Scientist: The target is a glutaredoxin from Micrococcaceae: MALEVTVHTKDACGECVKTKNALNLRQVPHQTIHVADDQVEKIEQLRDIAEQMGVGATMPFVQVIDTTTGEAEQWFGHRPDKIVEHITTKRSRKQS

The starting binder is a nanobody, numbered sequentially along its chain: EVQLVESGGGLVQAGGSLRLSCVASGILSNLYFMAWYRQPPGNERDWVATIVSFIKHQADSVKGRFTVSRDNAKNTLYLQMNSLEPEDTATYYCWDIRKKIWGQGTLVTVSS

Computed backbone of the complex, before any changes:
Amino acid sequence: MALEVTVHTKDACGECVKTKNALNLRQVPHQTIHVADDQVEKIEQLRDIAEQMGVGATMPFVQVIDTTTGEAEQWFGHRPDKIVEHITTKRSRKQS
Amino acid sequence: EVQLVESGGGLVQAGGSLRLSCVASGILSNLYFMAWYRQPPGNERDWVATIVSFIKHQADSVKGRFTVSRDNAKNTLYLQMNSLEPEDTATYYCWDIRKKIWGQGTLVTVSS
């Protein structure tokens, strides 16, 4: 297992549902970390992360790490292009 | 301008413990995207551990023995190293994944 995928979600998040559905359709194992509305410190950290990335903190927040190299990618929002580029393509190469 | 400075390295007996520190200077709000690498003498730099926002990962060779953590109030990244083995001898570097900045390194020598 080379890639570890984590999806951070919030309540009432349609984009989170779309992201998890896209991963499930592609049979991509992932873990989900729910960010409750009262987790003020964690929400503030997410805003800081988005600011450092130059984007809005629109959930979900998705993280991918290659556990053999330590290389990591992350993004906010439902991004099918990122799923293909950083997950689907990389899984194909490692399976071959 | 950001700089990373490792400390805490030294000579330790096999089975011992060390805690490495990596202090970030400059304008940084946090250490969300950080990693530890090590370079054994005469070898390539190897991945040790990564902390990415809320997620920690360690290389298989150190899993259960090394733990990465951070203290954002002190702008410090830590690597707790337990049950050290001679094979852990290396120069240890912290790495800022987003800014692509290496620290200067701190030498850890584990004697049998």

Every structure and binding effect here is computed rather than measured.

Binder V52 makes a backbone hydrogen bond to target Q63, and binder R98 bonds to the backbone of target Q52. Does V52K/R98K strengthen binding?

Colleague: No, predicted binding gets weaker, and the starting design remains the incumbent. The mutant cannot be placed reliably on the target, so there are no contacts to show which lysine is responsible.

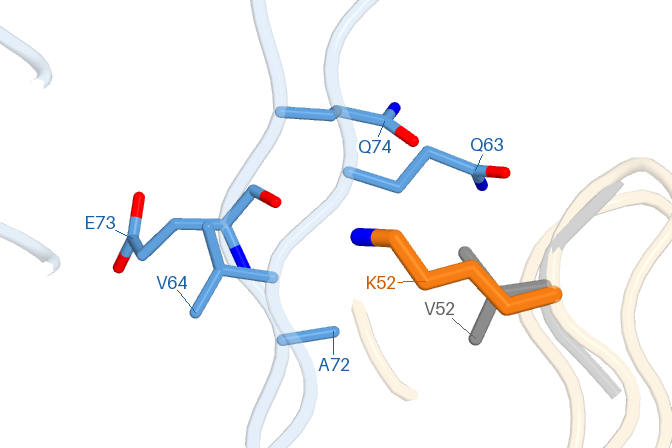
V52K near target Q63, A72 and Q74, with the old side chain gray, the new one orange and target residues blue. Only one of the repeated predictions is pictured each time, with dashes for its possible hydrogen bonds; only those that persist from model to model count as bonds in the text.

Scientist: In the binder's CDR1 loop, Y32 lies against target D48 and I49, and F33 against target I49 and Q74. Any binding benefit from Y32V/F33I?

Colleague: No benefit and no harm are predicted, so the incumbent stays. The valine meets target Q52, and the isoleucine meets target A72, E73 and Q74. Aromatic rings appear dispensable at these positions.

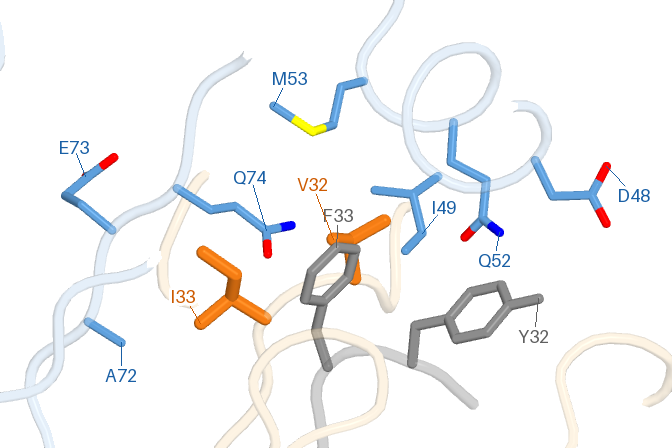
Y32V/F33I with target D48, I49, Q52, A72 and Q74.

Scientist: Take binder F33 again, on target I49 and Q74, with binder R98, bonded to target Q52. Might F33H/R98N bind more poorly?

Colleague: Yes, poorer binding is expected, and no dependable bound arrangement emerges. Histidine may be too polar beside target I49, but its effect cannot be separated from losing the arginine.

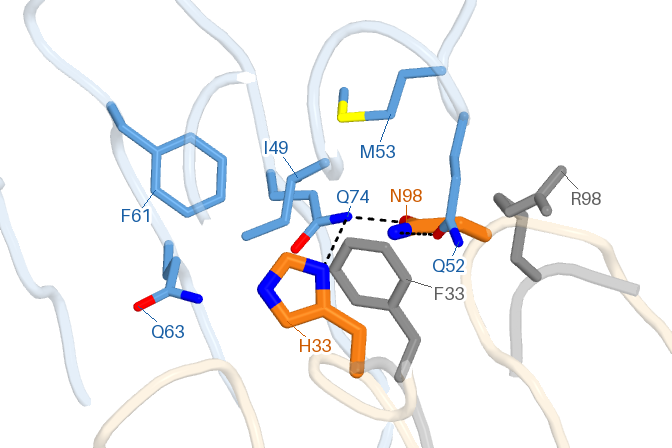
F33H/R98N with target I49, Q52, M53 and Q74.

Scientist: Where does F33L alone land relative to the incumbent, replacing that ring between target I49 and Q74?

Colleague: Above it in predicted binding, so F33L is carried forward. Leucine keeps target Q74 and gives up I49. Binder S53 switches its hydrogen bond from target Q63 to Q74, while binder Y32 and V52 gain packing against target Q52 and Q63, respectively. A smaller hydrophobic side chain may let the neighboring loops settle better.

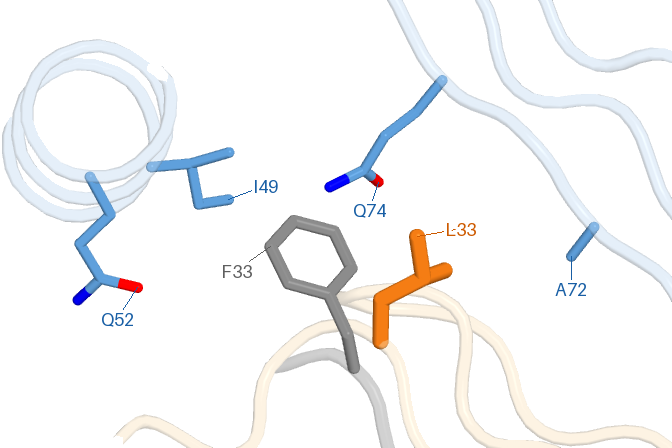
F33L with target I49, A72 and Q74.

Scientist: Binder Y32 now hydrogen-bonds to target D48 and touches I49 and Q52. Binder T50, in CDR2, touches target I65 and bonds to the G70 backbone. Does Y32F/T50W impair binding?

Colleague: Yes, predicted binding is severely impaired, and the binder's placement is uncertain. Both mutations remove a hydroxyl, and tryptophan may be too bulky for the threonine's space, but neither is tested alone.

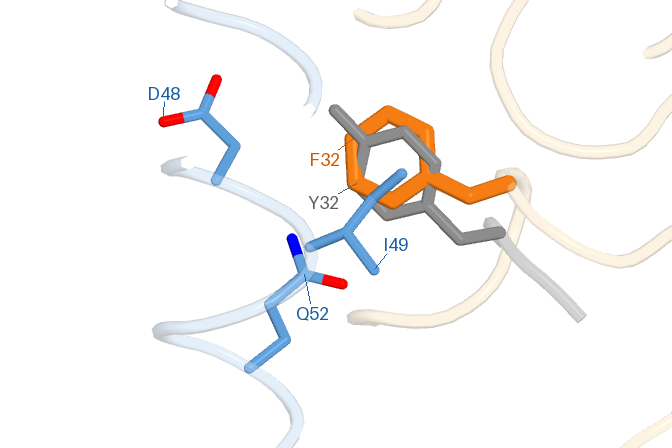
Y32F with target D48, I49 and Q52.

Scientist: Binder S53 touches target F61 and bonds to Q74, while binder R98, in CDR3, now rests on target M53. Does S53D/R98D strengthen binding?

Colleague: No, modelled binding gets far weaker. Binder D53 touches target I49 and bonds to Q63, while binder D98 has no lasting contact. Burying a carboxylate could be costly, as could adding negative charge against a site that already has acidic residues.

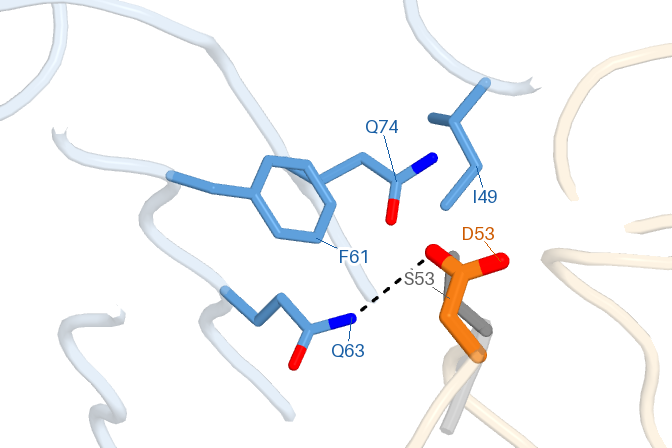
S53D with target I49, F61, Q63 and Q74.

Scientist: Binder F54, in CDR2, reaches target K42, Q45, L46, I49 and F61. Any binding benefit from F54L?

Colleague: Neither benefit nor harm is expected, so the incumbent keeps phenylalanine. Leucine retains target K42, Q45 and I49, while binder V52 picks up target A72 and binder S53 picks up target I49. Those gains may offset the lost ring.

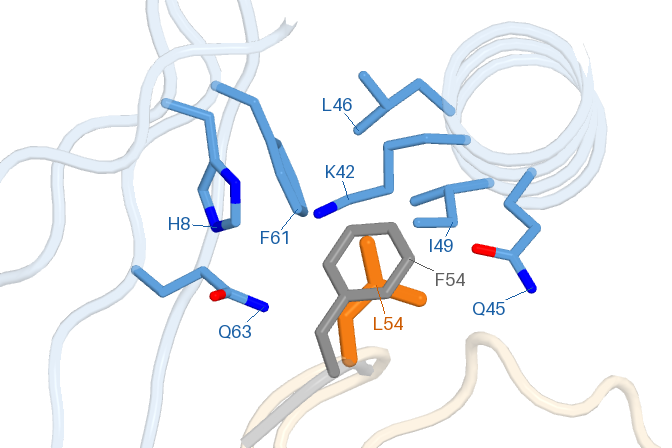
F54L with target K42, Q45, L46, I49 and F61.

Scientist: Binder L33 sits against target Q74. Might L33Y bind more poorly?

Colleague: Yes, much poorer binding is expected, with no trustworthy model of the complex. Phenylalanine was already less favorable than leucine here, and tyrosine adds a hydroxyl that may find neither room nor a partner.

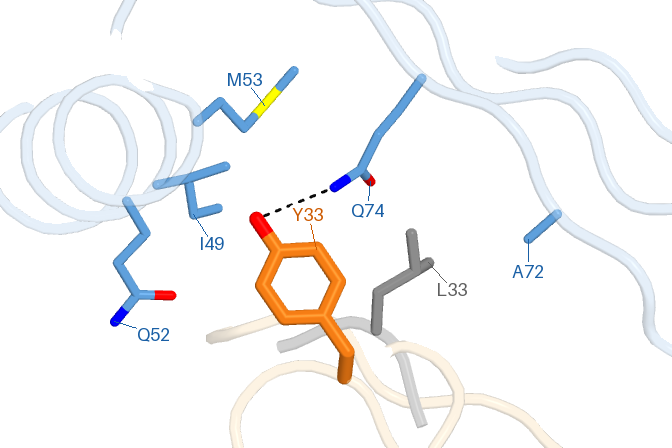
L33Y with target I49, A72 and Q74.

Scientist: Binder N30 touches target Q52, and binder T50 has its contact with target I65 and its bond to G70. Where does N30S/T50L land?

Colleague: Below the incumbent in the predictions. Binder S30 touches and hydrogen-bonds to target Q52, and binder L50 lies against target I65 and G70. Leucine's side chain cannot bond to the target backbone, which may outweigh the added packing, though N30S could also contribute.

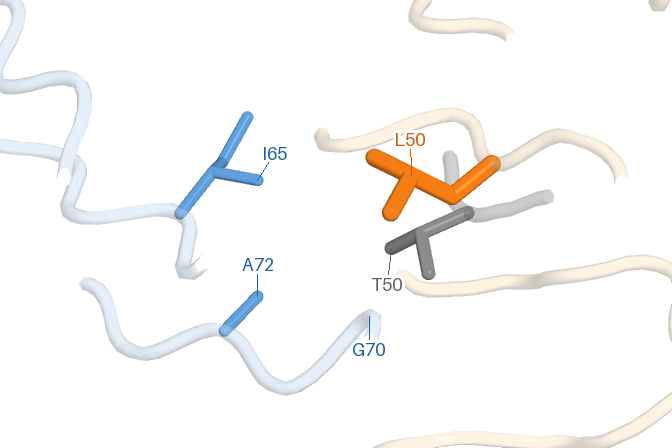
T50L with target I65, G70 and A72.

Scientist: Binder Y32 bonds to target D48 and touches I49 and Q52, while binder I97, in CDR3, touches target A72. Does Y32L/I97M impair binding?

Colleague: No, it improves predicted binding, and both mutations join F33L in the incumbent. Leucine keeps I49 and Q52 on the target helix, and methionine spans E71 and A72 on a target strand. The bond to target D48 seems expendable. The gain could come from leucine's fit, methionine's longer reach or both.

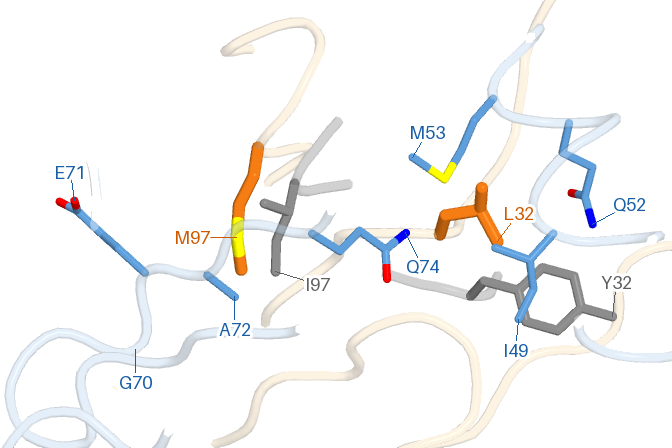
Y32L/I97M with target I49, Q52, E71 and A72.

Scientist: Binder F54 now contacts target H8, K42, L46, I49 and F61, and binder I55 contacts target Q63. Does F54L/I55V strengthen binding?

Colleague: Yes, it strengthens computed binding and becomes the incumbent. The leucine meets target Q45 and I49, while the valine only grazes target Q63, so the sparser contacts don't explain the gain. F54L was neutral earlier, which points toward I55V or the combination, but the background has changed too.

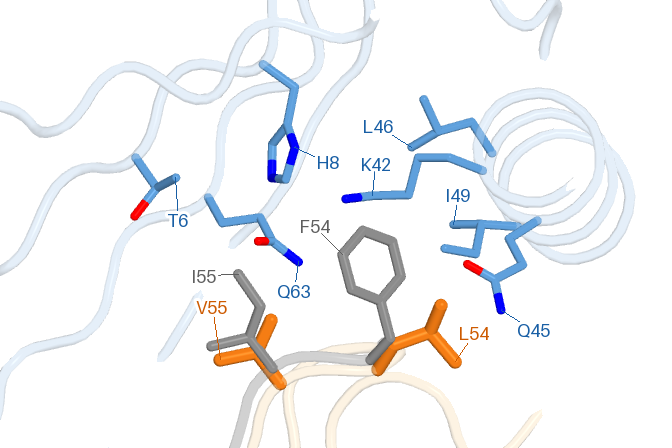
F54L/I55V with target T6, H8, Q45, I49 and Q63.

Scientist: In this incumbent, binder L32 lies against target Q52 and M53. Any binding benefit from L32R?

Colleague: None. It's a major predicted liability. Arginine touches target I49 instead and forms no salt bridge with nearby D48. This stretch of target helix probably suits an uncharged side chain better than an unpaired charge.

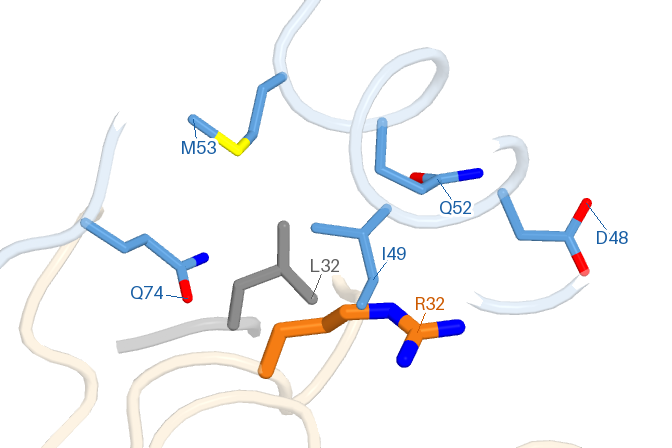
L32R with target D48, I49, Q52 and M53.

Scientist: Binder L33 still rests on target Q74. Might L33S bind more poorly?

Colleague: Yes, far poorer binding is expected. Serine hardly reaches target Q74, and binder V52 and M97 lose their packing against target Q63 and E71. Leucine's hydrophobic bulk seems to support contacts in the other loops, so shrinking this position helps only up to a point.

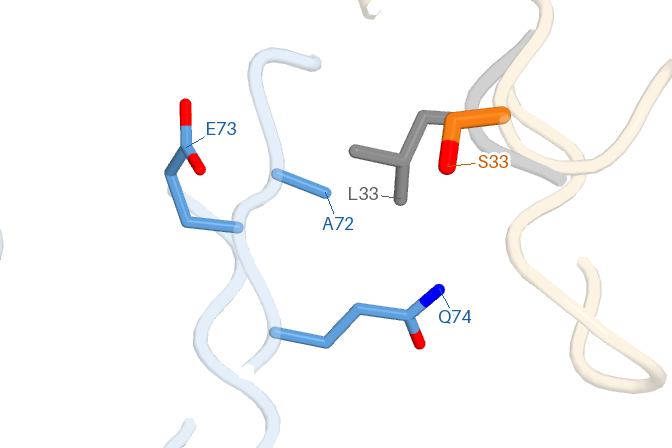
L33S with target A72, E73 and Q74.

Scientist: Besides that leucine on target Q74, binder H57 touches target I65. Where does L33P/H57A land?

Colleague: Below the incumbent, as modelled. Alanine keeps target I65, but proline holds no stable contact. Binder S29 and L31 engage target Q52, while binder L32 lets go of it. Proline may reshape CDR1, although H57A's share is unknown.

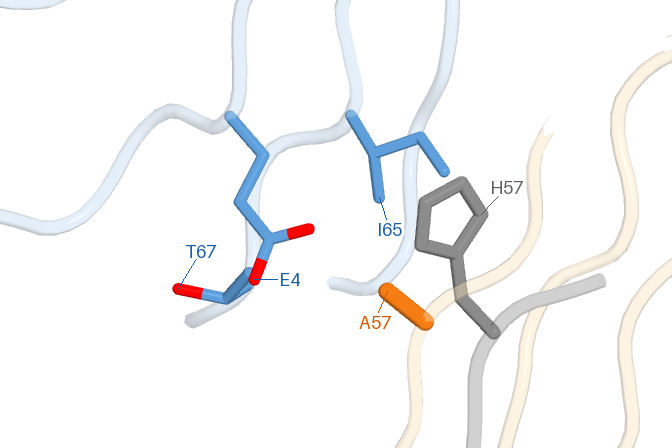
H57A with target E4, I65 and T67.

Scientist: Binder S53 touches target I49 and hydrogen-bonds to Q74. Does S53K impair binding?

Colleague: Yes, predicted binding is greatly impaired. Lysine keeps target I49 and makes a backbone bond to Q63, but the Q74 bond disappears, and binder V52 loses its own backbone bond to target Q63. New contacts elsewhere don't compensate. Together with the aspartate mutant, this suggests a position suited to a small, neutral, polar residue.

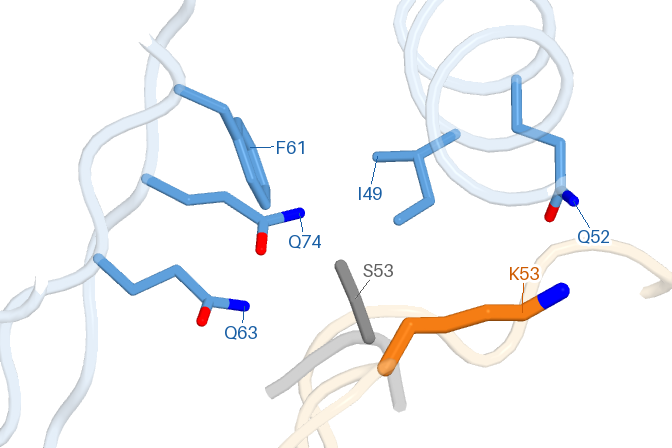
S53K with target I49, F61, Q63 and Q74.

Scientist: Binder V52 touches target Q63 and A72, with its backbone bonded to Q63, and binder H57 lies on target I65. Does V52A/H57S strengthen binding?

Colleague: Yes, it is predicted to, and both mutations enter the incumbent. Alanine keeps the backbone bond, serine hydrogen-bonds to target E4, and both touch target I65. Binder S53 and L54 gain target F61, and the leucine also reaches target H8. Smaller side chains may seat CDR2 closer to the target's strands, though neither mutation can be credited alone.

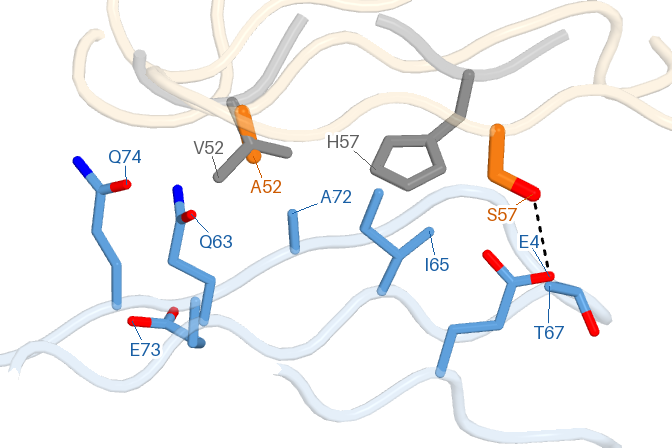
V52A/H57S with target E4, Q63, I65 and A72.

Scientist: Binder L54 now sits among target H8, Q45, I49 and F61, and binder S57 engages target E4 and I65. Any binding benefit from L54K/S57T?

Colleague: None. It's a large liability in the predictions. Lysine only brushes target Q45, and threonine keeps target I65 but loses the E4 bond. Binder T50, S53 and V55 also lose packing. A charge probably suits the leucine's largely hydrophobic patch poorly, and the lost bond may add to the cost.

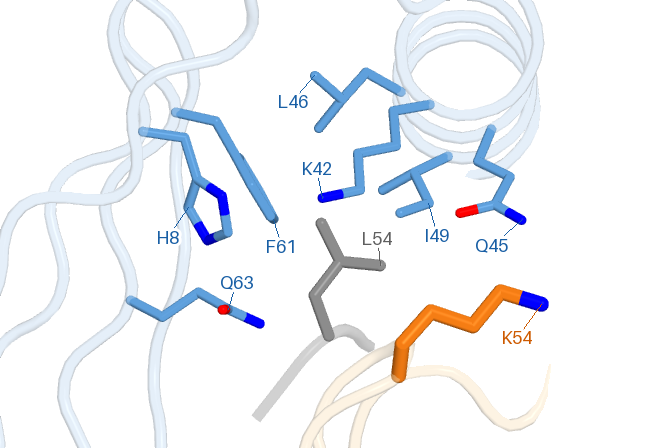
L54K with target H8, Q45, I49 and F61.

Scientist: Binder L54 has those same partners, while binder K56 only skims target E4 and I65. Might L54S/K56G bind more poorly?

Colleague: Yes, poorer binding is expected, so the incumbent stands. Serine makes only glancing contact with target Q63, as glycine does with target I65. Binder S53 loses target F61, and binder V55 loses target T6 and I65. Serine probably leaves the patch unfilled, and glycine may also loosen the loop.

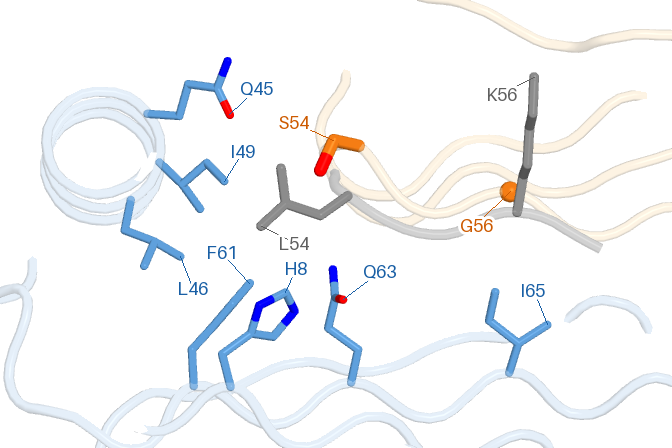
L54S/K56G with target H8, I49, F61, Q63 and I65.

Scientist: Which design is best overall?

Colleague: The one carrying Y32L/F33L/V52A/F54L/I55V/H57S/I97M. It is predicted to bind far better than the start, and its interface is modelled with confidence.

Its sequence is: EVQLVESGGGLVQAGGSLRLSCVASGILSNLLLMAWYRQPPGNERDWVATIASLVKSQADSVKGRFTVSRDNAKNTLYLQMNSLEPEDTATYYCWDMRKKIWGQGTLVTVSS

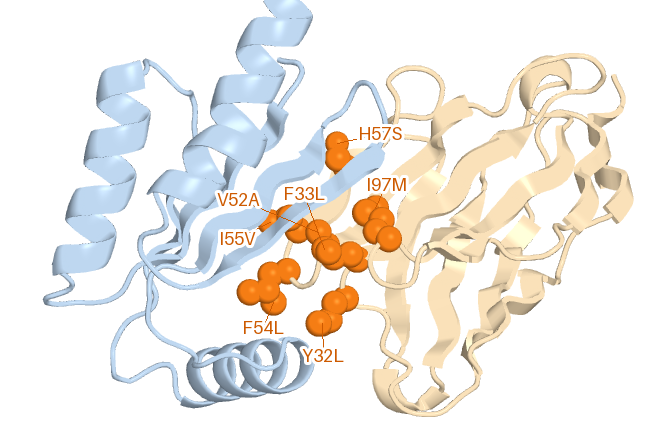
The whole final complex, with the target pale blue, the binder pale orange and side chains that differ from the start as orange spheres.

Scientist: What does this target want from a binder?

Colleague: The predictions favor medium-sized aliphatic side chains: binder L32 against target I49 and Q52, binder L33 against target A72 and Q74, and binder L54 among target H8, Q45, I49 and F61. The evidence is clearest at position 33, where single mutations favor leucine over phenylalanine, tyrosine and serine. At 54, phenylalanine does about as well in a direct comparison.

They also favor a compact CDR2. Binder T50 bonds to the target G70 backbone, and binder S53 to target Q74. Binder A52 bonds through its backbone to target Q63, binder S57 bonds to target E4, and binder V55 covers target T6, Q63 and I65. Those last three, like binder M97 on target E71 and A72, arrive in paired mutations, so their individual worth is uncertain. The binder's framework residues Y37 and W47 hold the target loop around T69, though neither is varied.

The predictions argue against arginine at binder position 32, lysine at 53, and aromatic or small polar residues at 33. Paired mutations add more tentative warnings against large hydrophobic residues at 50, proline at 33, lysine at 52, aspartate at 53, charged or small polar residues at 54, and replacing binder R98.